Student: The target is an immunoglobulin V-set domain-containing protein from turtles: LWRYLRVVTIVLTPPSPVVGGGISLAPQPPPENFLSCSWYRSATVTDPNSLILSYFQYPNPVQTPGPAHTGRETLGPGCALNMAGLMLSDTGNYTVLIPTATNPVRSITVALRVSGKCQPQDPR

The starting design is a 72-residue minibinder: SDEDANEAYVLYHGYRVGLNVAQHYLREARRARRRYGGGSREYRRLYRLYRKFLRMARETARDLREHLEALQ

Co-folded model of the target and the binder:
């Protein structure tokens, strides 16, 4: 029960990214003892065409681009997704899947909103 | 539901990753047993890694079965 009190979220750096800039989507706390990280351009992991990148730690570290990889994405320490040259079309949901040897397998979804020079009002 | 399907895919993927790693270490352990013997430190270390990831894969498979049964 109390092991479920560890909060895992995705932190955006910077928190309000803009066109032309970059961003890091980082799990916090950083995962420990993970087998792989897979990032999806989707709120779910059910569409293999939404896969951006996979990183497999075992047996030998290897990173493999997925069908949704555009060349602007890299994987950083702690399963962070780094994206450069942001475009308005990068707005949407991103999900990371992190199998570990010791904790329940889980996925975490975050929404990314990329803004231009003027941010539109949120009409709800 | 979409969330139920997504959770099943999450568990299945985790199971497959764990199983693939376990299979790799089993193959390496068998190679080490032929080369250095079953009492060797290299064999014992690789076999322990195999068992670790096999247990993770089996636990994930159990979680998947329980999830699917709960959807009935």
């Amino acid at each position: 029960l109390w092991r479920y009190l560890r909060v895992v979220t995705i932190v955006l750096t910077p928190p309000s990214p803009v066109v032309g800039g970059g961003i890091s989507l980082a799990p916090q706390p950083p995962p420990e003892n993970f087998l792989s990280c897979s990032w999806y351009r989707s709120a779910t992991v059910t569409d293999p065409n939404s896969l951006i990148l996979s990183y497999f730690q075992y047996p030998n570290p290897v990173q493999t681009p997925g069908p949704a990889h555009t060349g602007r994405e890299t994987l950083g320490p702690g399963c962070a997704l780094n994206m450069a040259g942001l475009m308005l079309s990068d707005t949407g949901n991103y999900t990371v899947l992190i199998p570990t040897a010791t904790n329940p397998v889980r996925s975490i979804t975050v929404a990314l909103r990329v803004s231009g020079k003027c941010q539109p009002q949120d009409p709800r | 539901s979409d969330e139920d399907a997504n959770e099943a895919y999450v568990l299945y993927h985790g199971y497959r990753v764990g199983l693939n790693v376990a299979q790799h270490y089993l193959r390496e352990a068998r190679r080490a047993r032929r080369r250095y013997g079953g009492g060797s430190r290299e064999y014992r270390r690789l076999y322990r890694l195999y068992r670790k990831f096999l247990r993770m894969a089996r636990e994930t498979a159990r979680d998947l079965r329980e999830h699917l049964e709960a959807l009935q």

How does it sit?

Tutor: The binder's first helix runs from Asn6, beside target Thr44 and Val45, past target Leu97 and Pro99, to His24 and Tyr25 at the target's Tyr58 and Pro59 loop. Its second helix adds Phe53 and Met56 against target Leu35 and Ala101. Every structure and effect on binding here is a computational judgement, not a measurement.

Student: Binder Tyr9 rests on target Thr46. Give me a call on Tyr9 to Phe: keep, cut, or indifferent?

Tutor: Indifferent; predicted binding is flat. Phe still meets Thr46, so the hydroxyl seems dispensable. The parent sequence, meaning the best design so far, stays unchanged.

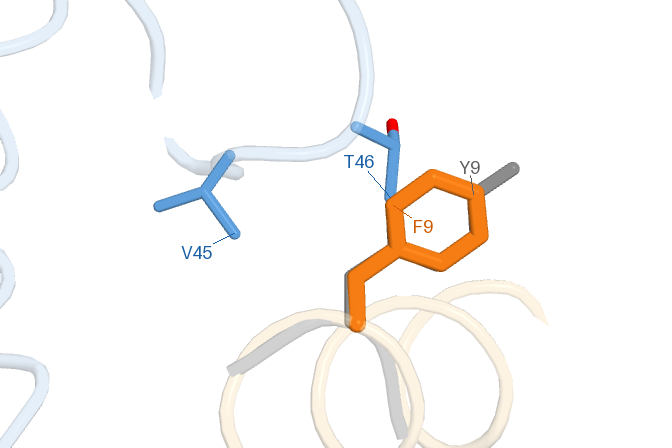
Tyr9 to Phe near target Val45 and Thr46, with the old side chain gray, the new one orange and target residues blue. These views use one predicted model apiece and draw its polar contacts as dashes; the description keeps to bonds found in a majority of the models.

Student: Binder Gly18 only grazes target Leu35. Would Gly18 to Ile be a gain or a loss?

Tutor: A predicted gain, and Ile18 enters the parent sequence. It too only grazes Leu35, while binder Val21 gains contact with that leucine and Met56 loses it. Replacing flexible glycine may steady the first helix.

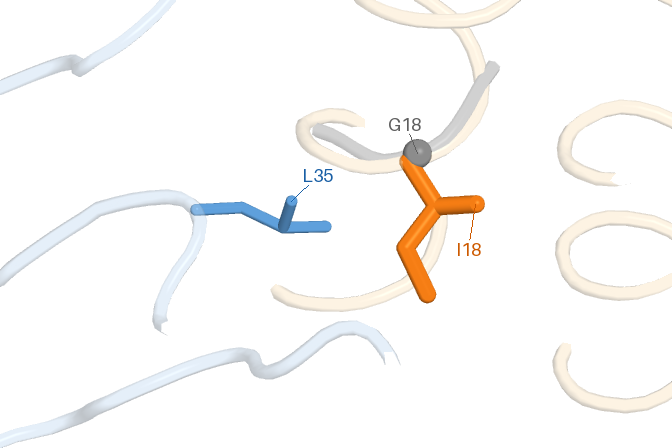
Gly18 to Ile beside target Leu35.

Student: Binder Val17 lies against target Leu35, Ser36 and Pro99. Explain briefly how Val17 to Ala changes binding.

Tutor: It erodes predicted binding, so Val stays. Ala retains only Pro99, suggesting that valine's branches are needed to fill this largely nonpolar patch.

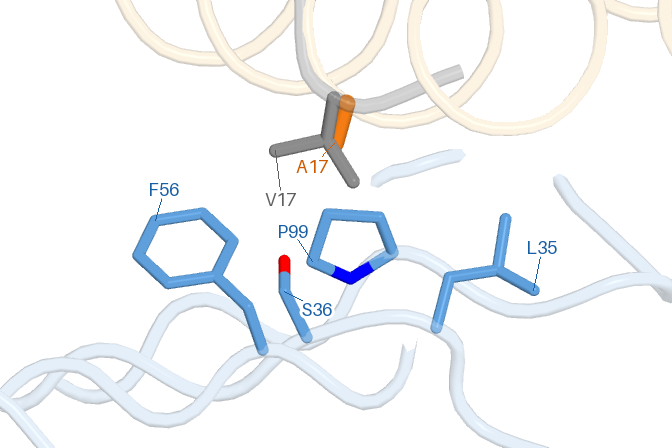
Val17 to Ala among target Leu35, Ser36, Phe56 and Pro99.

Student: Binder Asn6 touches target Thr44 and hydrogen-bonds to the Val45 backbone. Does Asn6 to Lys favour binding or disfavour it?

Tutor: The prediction strongly disfavours it. This variant cannot be placed reliably on the target, so its contacts are unknown. Long, charged lysine may be unable to reproduce the short amide's hydrogen bond.

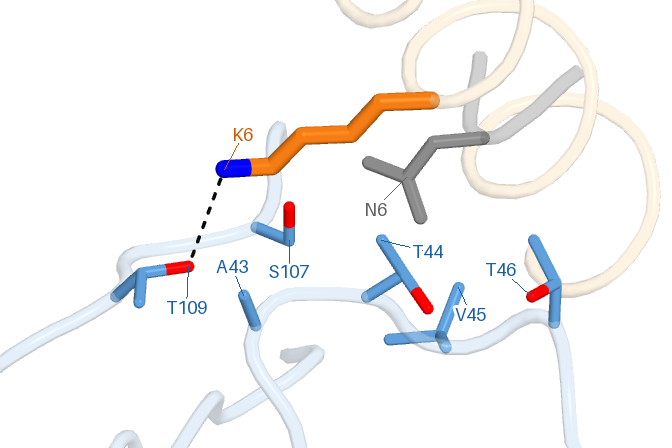
Asn6 to Lys with target Thr44, Val45 and Ser107.

Student: Should I expect Asn6 to Asp, at that same Thr44 and Val45 site, to boost binding?

Tutor: No, expect a steep decline, again without a trustworthy placement. Asp is about the size of Asn, but its side chain is negative and cannot donate a hydrogen bond, and either difference could matter. Asn stays.

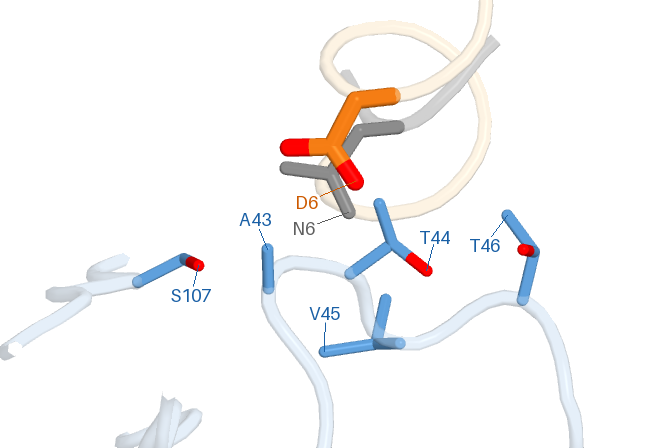
Asn6 to Asp with target Thr44, Val45 and Thr46.

Student: On the second helix, Phe53 contacts target Leu35 and Ala101. What is your call on Phe53 to Tyr?

Tutor: Indifferent; computed binding is level, and Phe stays. Tyr holds both contacts, so the shared ring probably does the work.

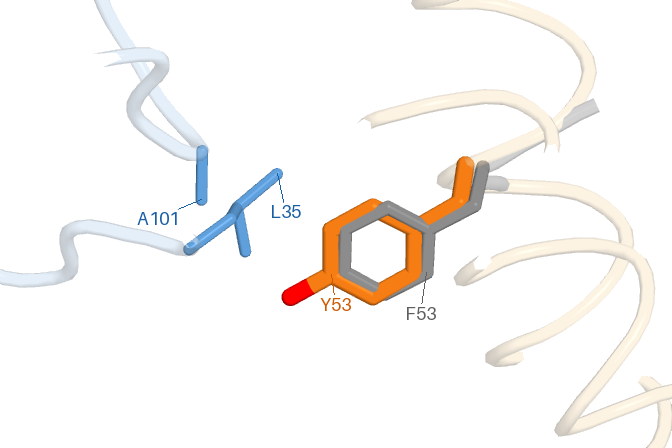
Phe53 to Tyr beside target Leu35 and Ala101.

Student: Binder His24 leans on target Pro59. Would His24 to Asp be a gain or a loss?

Tutor: A large predicted loss. Asp still reaches Pro59, but binder Val17 loses target Leu35, and binder Val21 loses target Tyr58. A small carboxylate probably suits this loop's rings poorly, disturbing the neighbouring packing.

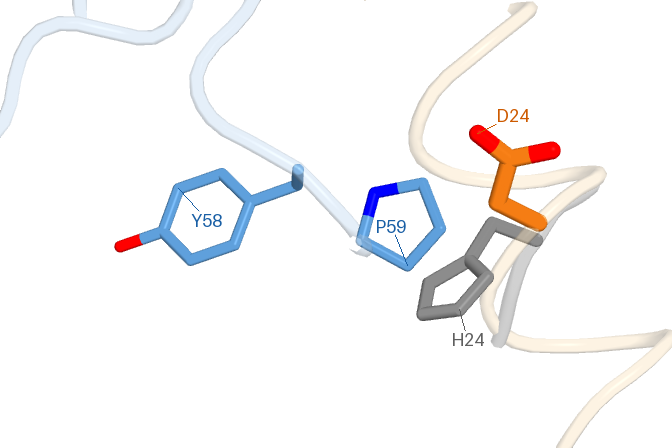
His24 to Asp beside target Tyr58 and Pro59.

Student: Binder Tyr25 sits against target Tyr58. How does Tyr25 to Phe change binding?

Tutor: It boosts modelled binding, and Phe25 joins the parent sequence. The ring still meets Tyr58, while binder Val17 loses target Leu35, so the contacts don't explain the gain. A less polar ring may simply suit this spot.

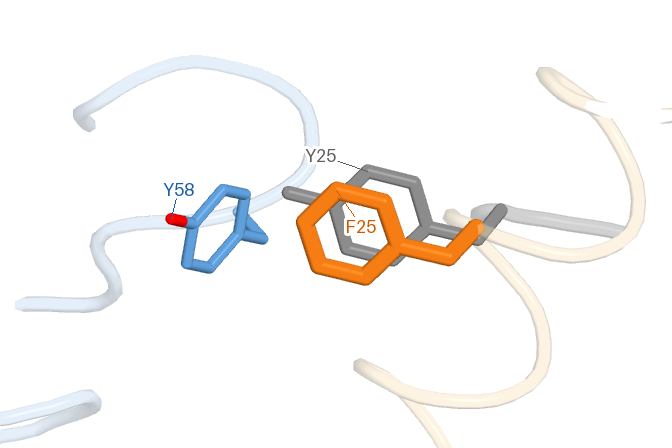
Tyr25 to Phe beside target Tyr58.

Student: Glu59, on the binder's second helix, just brushes target Asn103. Does Glu59 to Asp favour binding or disfavour it?

Tutor: Neither, it seems from the prediction, so Glu stays. The shorter Asp makes no lasting target contact, and there was probably little to lose.

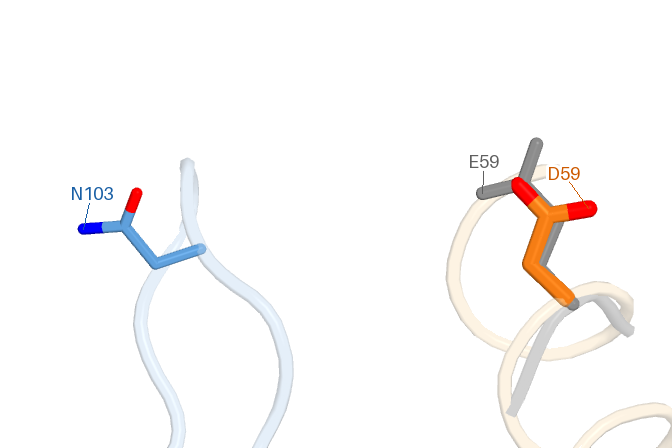
Glu59 to Asp near target Asn103.

Student: Should I expect Tyr9 to Ala, removing the ring that rests on target Thr46, to boost binding?

Tutor: No, expect no real change. Even Ala touches Thr46, which suggests that this contact needs no ring. The parent sequence keeps Tyr.

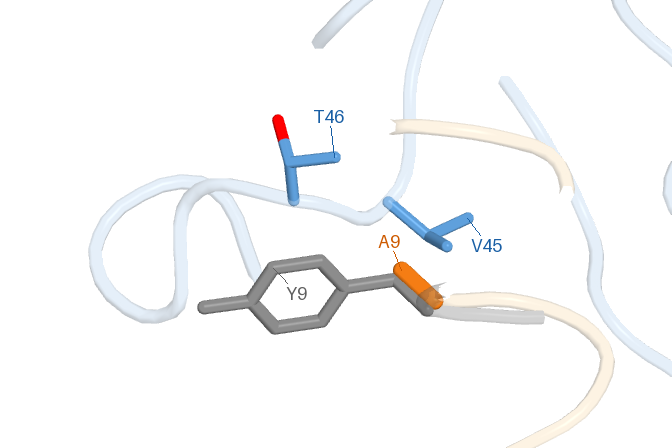
Tyr9 to Ala near target Val45 and Thr46.

Student: Binder Val21 nestles against target Leu35 and Tyr58. Your call on Val21 to Trp: keep, cut, or indifferent?

Tutor: Cut; predicted binding worsens sharply. No dependable bound arrangement emerges, perhaps because the bulky indole cannot fit where valine does.

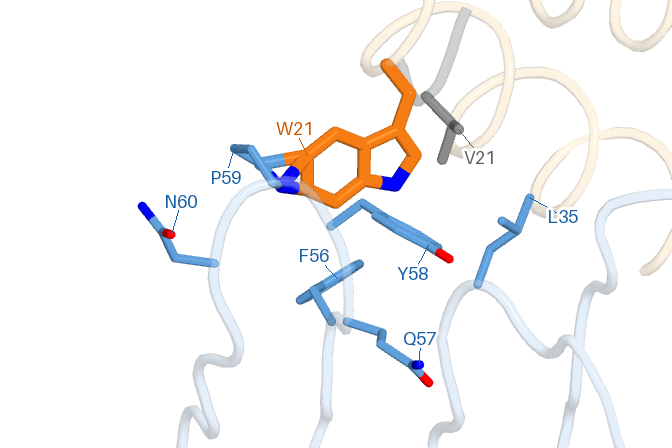
Val21 to Trp with target Leu35, Phe56, Tyr58 and Pro59.

Student: Back at binder Glu59 and its glancing contact with target Asn103, would Glu59 to Thr be a gain or a loss?

Tutor: Neither one, as modelled, and Glu remains. Thr finds no consistent partner on the target, and the negative charge appears unnecessary.

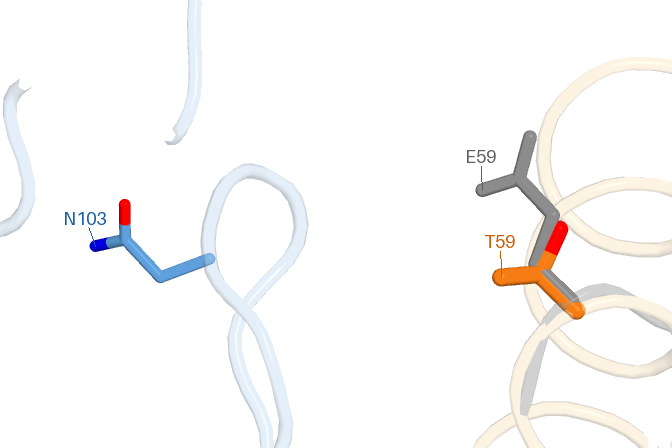
Glu59 to Thr near target Asn103.

Student: In the current parent sequence, His24 touches both target Tyr58 and Pro59. Explain how His24 to Arg changes binding.

Tutor: It erodes predicted binding severely, so His stays. Arg keeps Pro59 and hydrogen-bonds to the Tyr58 backbone, yet binder Val21 loses Tyr58, as it does with Asp24. Since both charges fare badly, histidine's compact ring probably matters for the fit.

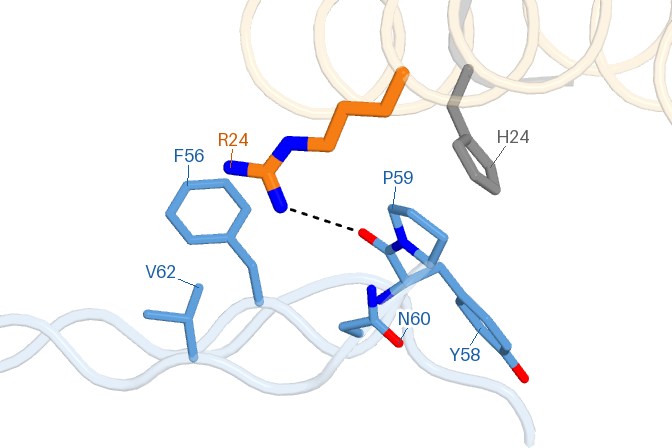
His24 to Arg near target Tyr58, Pro59 and Asn60.

Student: Binder Ile18 has only faint contact with target Leu35 and Val105. Does Ile18 to Tyr favour binding or disfavour it?

Tutor: It favours predicted binding, and the parent sequence takes Tyr18. Tyrosine settles against target Leu35 and Pro99 and hydrogen-bonds to the backbone of Thr100 and Asn103, while binder Val17 regains Leu35. The likely advantage is a ring that covers nonpolar surface while carrying a hydroxyl out to the loop backbone.

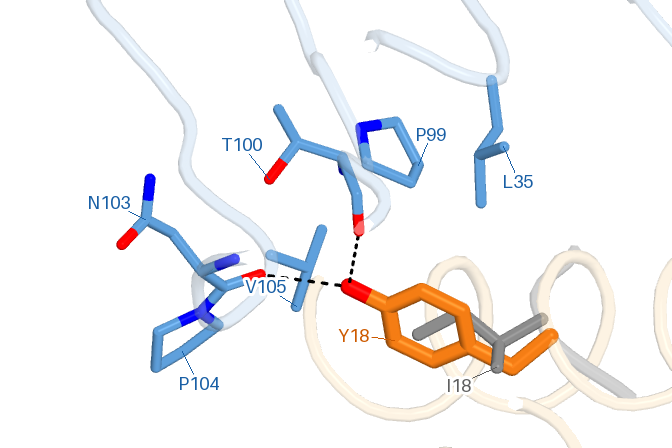
Ile18 to Tyr among target Leu35, Pro99, Thr100 and Asn103.

Student: Binder Asn6 still meets target Thr44 and bonds to the Val45 backbone. Should I expect Asn6 to Tyr to boost binding?

Tutor: No, expect a large decline, so Asn stays. Tyr touches target Thr44, Val45 and Thr95 and hydrogen-bonds to Ser107, but the Val45 backbone bond is gone. The added contacts apparently cannot make up for the small amide's fit.

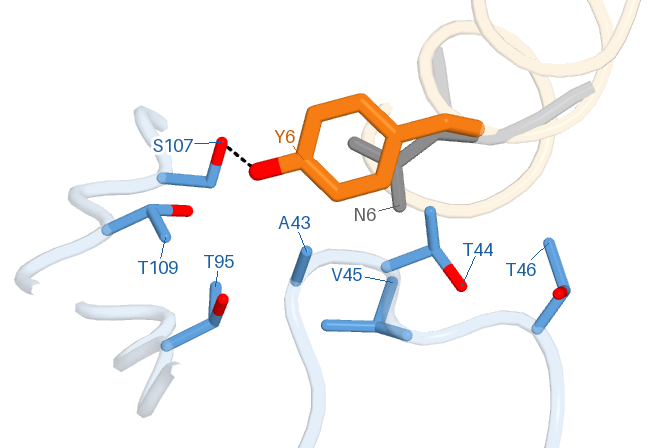
Asn6 to Tyr among target Thr44, Val45, Thr95 and Ser107.

Student: Give me a call on Tyr9 to Thr, where the binder's ring lies on target Thr46.

Tutor: Indifferent; modelled binding is flat, and Tyr stays. Thr touches target Val45 as well as Thr46, but this position seems to care little about side-chain size.

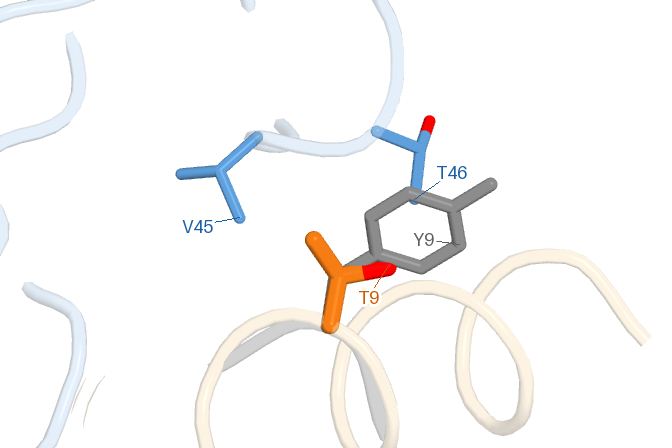
Tyr9 to Thr near target Val45 and Thr46.

Student: Binder Leu46, on the second helix, has no persistent target contact. Would Leu46 to Ala be a gain or a loss?

Tutor: Neither is predicted, so the replacement is not carried forward. Ala also stays clear of the target, probably too far from the interface to matter.

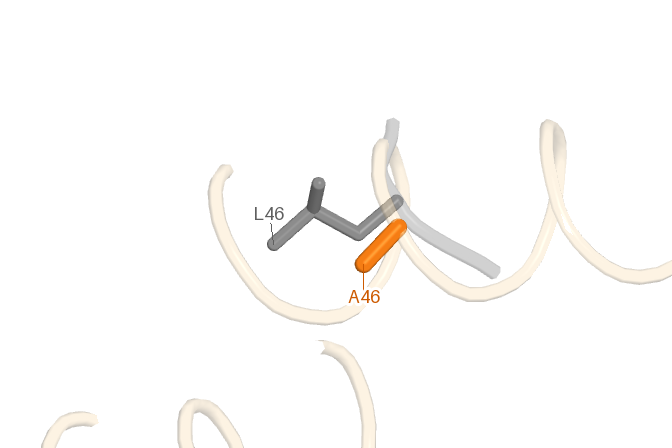
Leu46 to Ala, with no target residue close enough to draw.

Student: Binder Met56 lies against target Ala101 and Thr102. How does Met56 to Arg change binding?

Tutor: It leaves computed binding about as is, and Met stays. Arg only skims those residues, binder Tyr18 loses target Pro99, and binder Lys52 loses its hydrogen bond to the target's Ala101 backbone. The contacts don't explain why this costs so little.

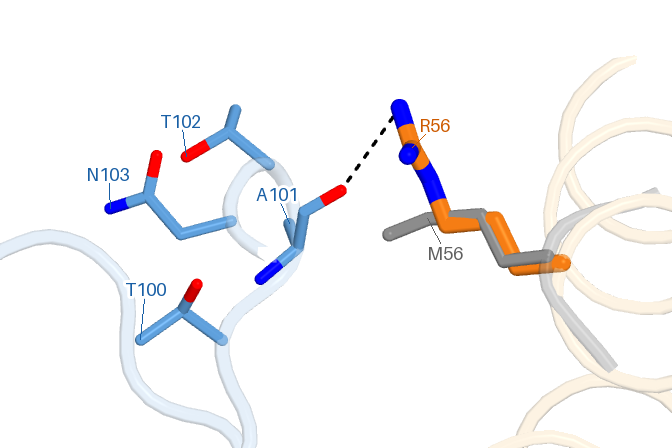
Met56 to Arg near target Thr100, Ala101, Thr102 and Asn103.

Student: Which variant ranks best overall?

Tutor: The one combining Gly18 to Tyr, by way of Ile, with Tyr25 to Phe. It ranks far above the start and has a confidently predicted interface: SDEDANEAYVLYHGYRVYLNVAQHFLREARRARRRYGGGSREYRRLYRLYRKFLRMARETARDLREHLEALQ

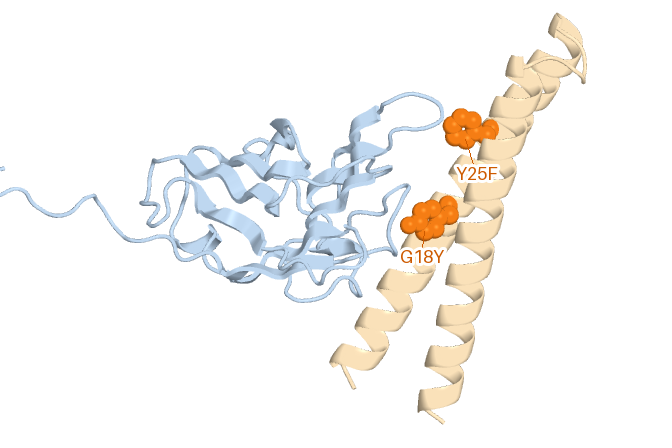
The final complex, with the target pale blue, the binder pale orange and the changed side chains, Tyr18 and Phe25, as orange spheres.

Student: What does this target want from a binder?

Tutor: The predictions favour a helix that combines close nonpolar packing with hydrogen bonds to the target's loop backbones. Binder position 6 wants asparagine's small amide for target Val45, and position 18 does best with tyrosine, which spans target Leu35 and Pro99 and bonds to Thr100 and Asn103. Valines suit binder positions 17 and 21, while His24 and Phe25 present rings to the target's Tyr58 and Pro59 loop.

Binder Val10 and His13 cover target Leu97, though no variant tests them. Position 53 accepts Phe or Tyr, and positions 9, 46, 56 and 59 tolerate the replacements tried. The predictions argue against Lys, Asp or Tyr at position 6, shrinking position 17, a bulky ring at 21, and either charge at 24, even where the replacement brings a new hydrogen bond.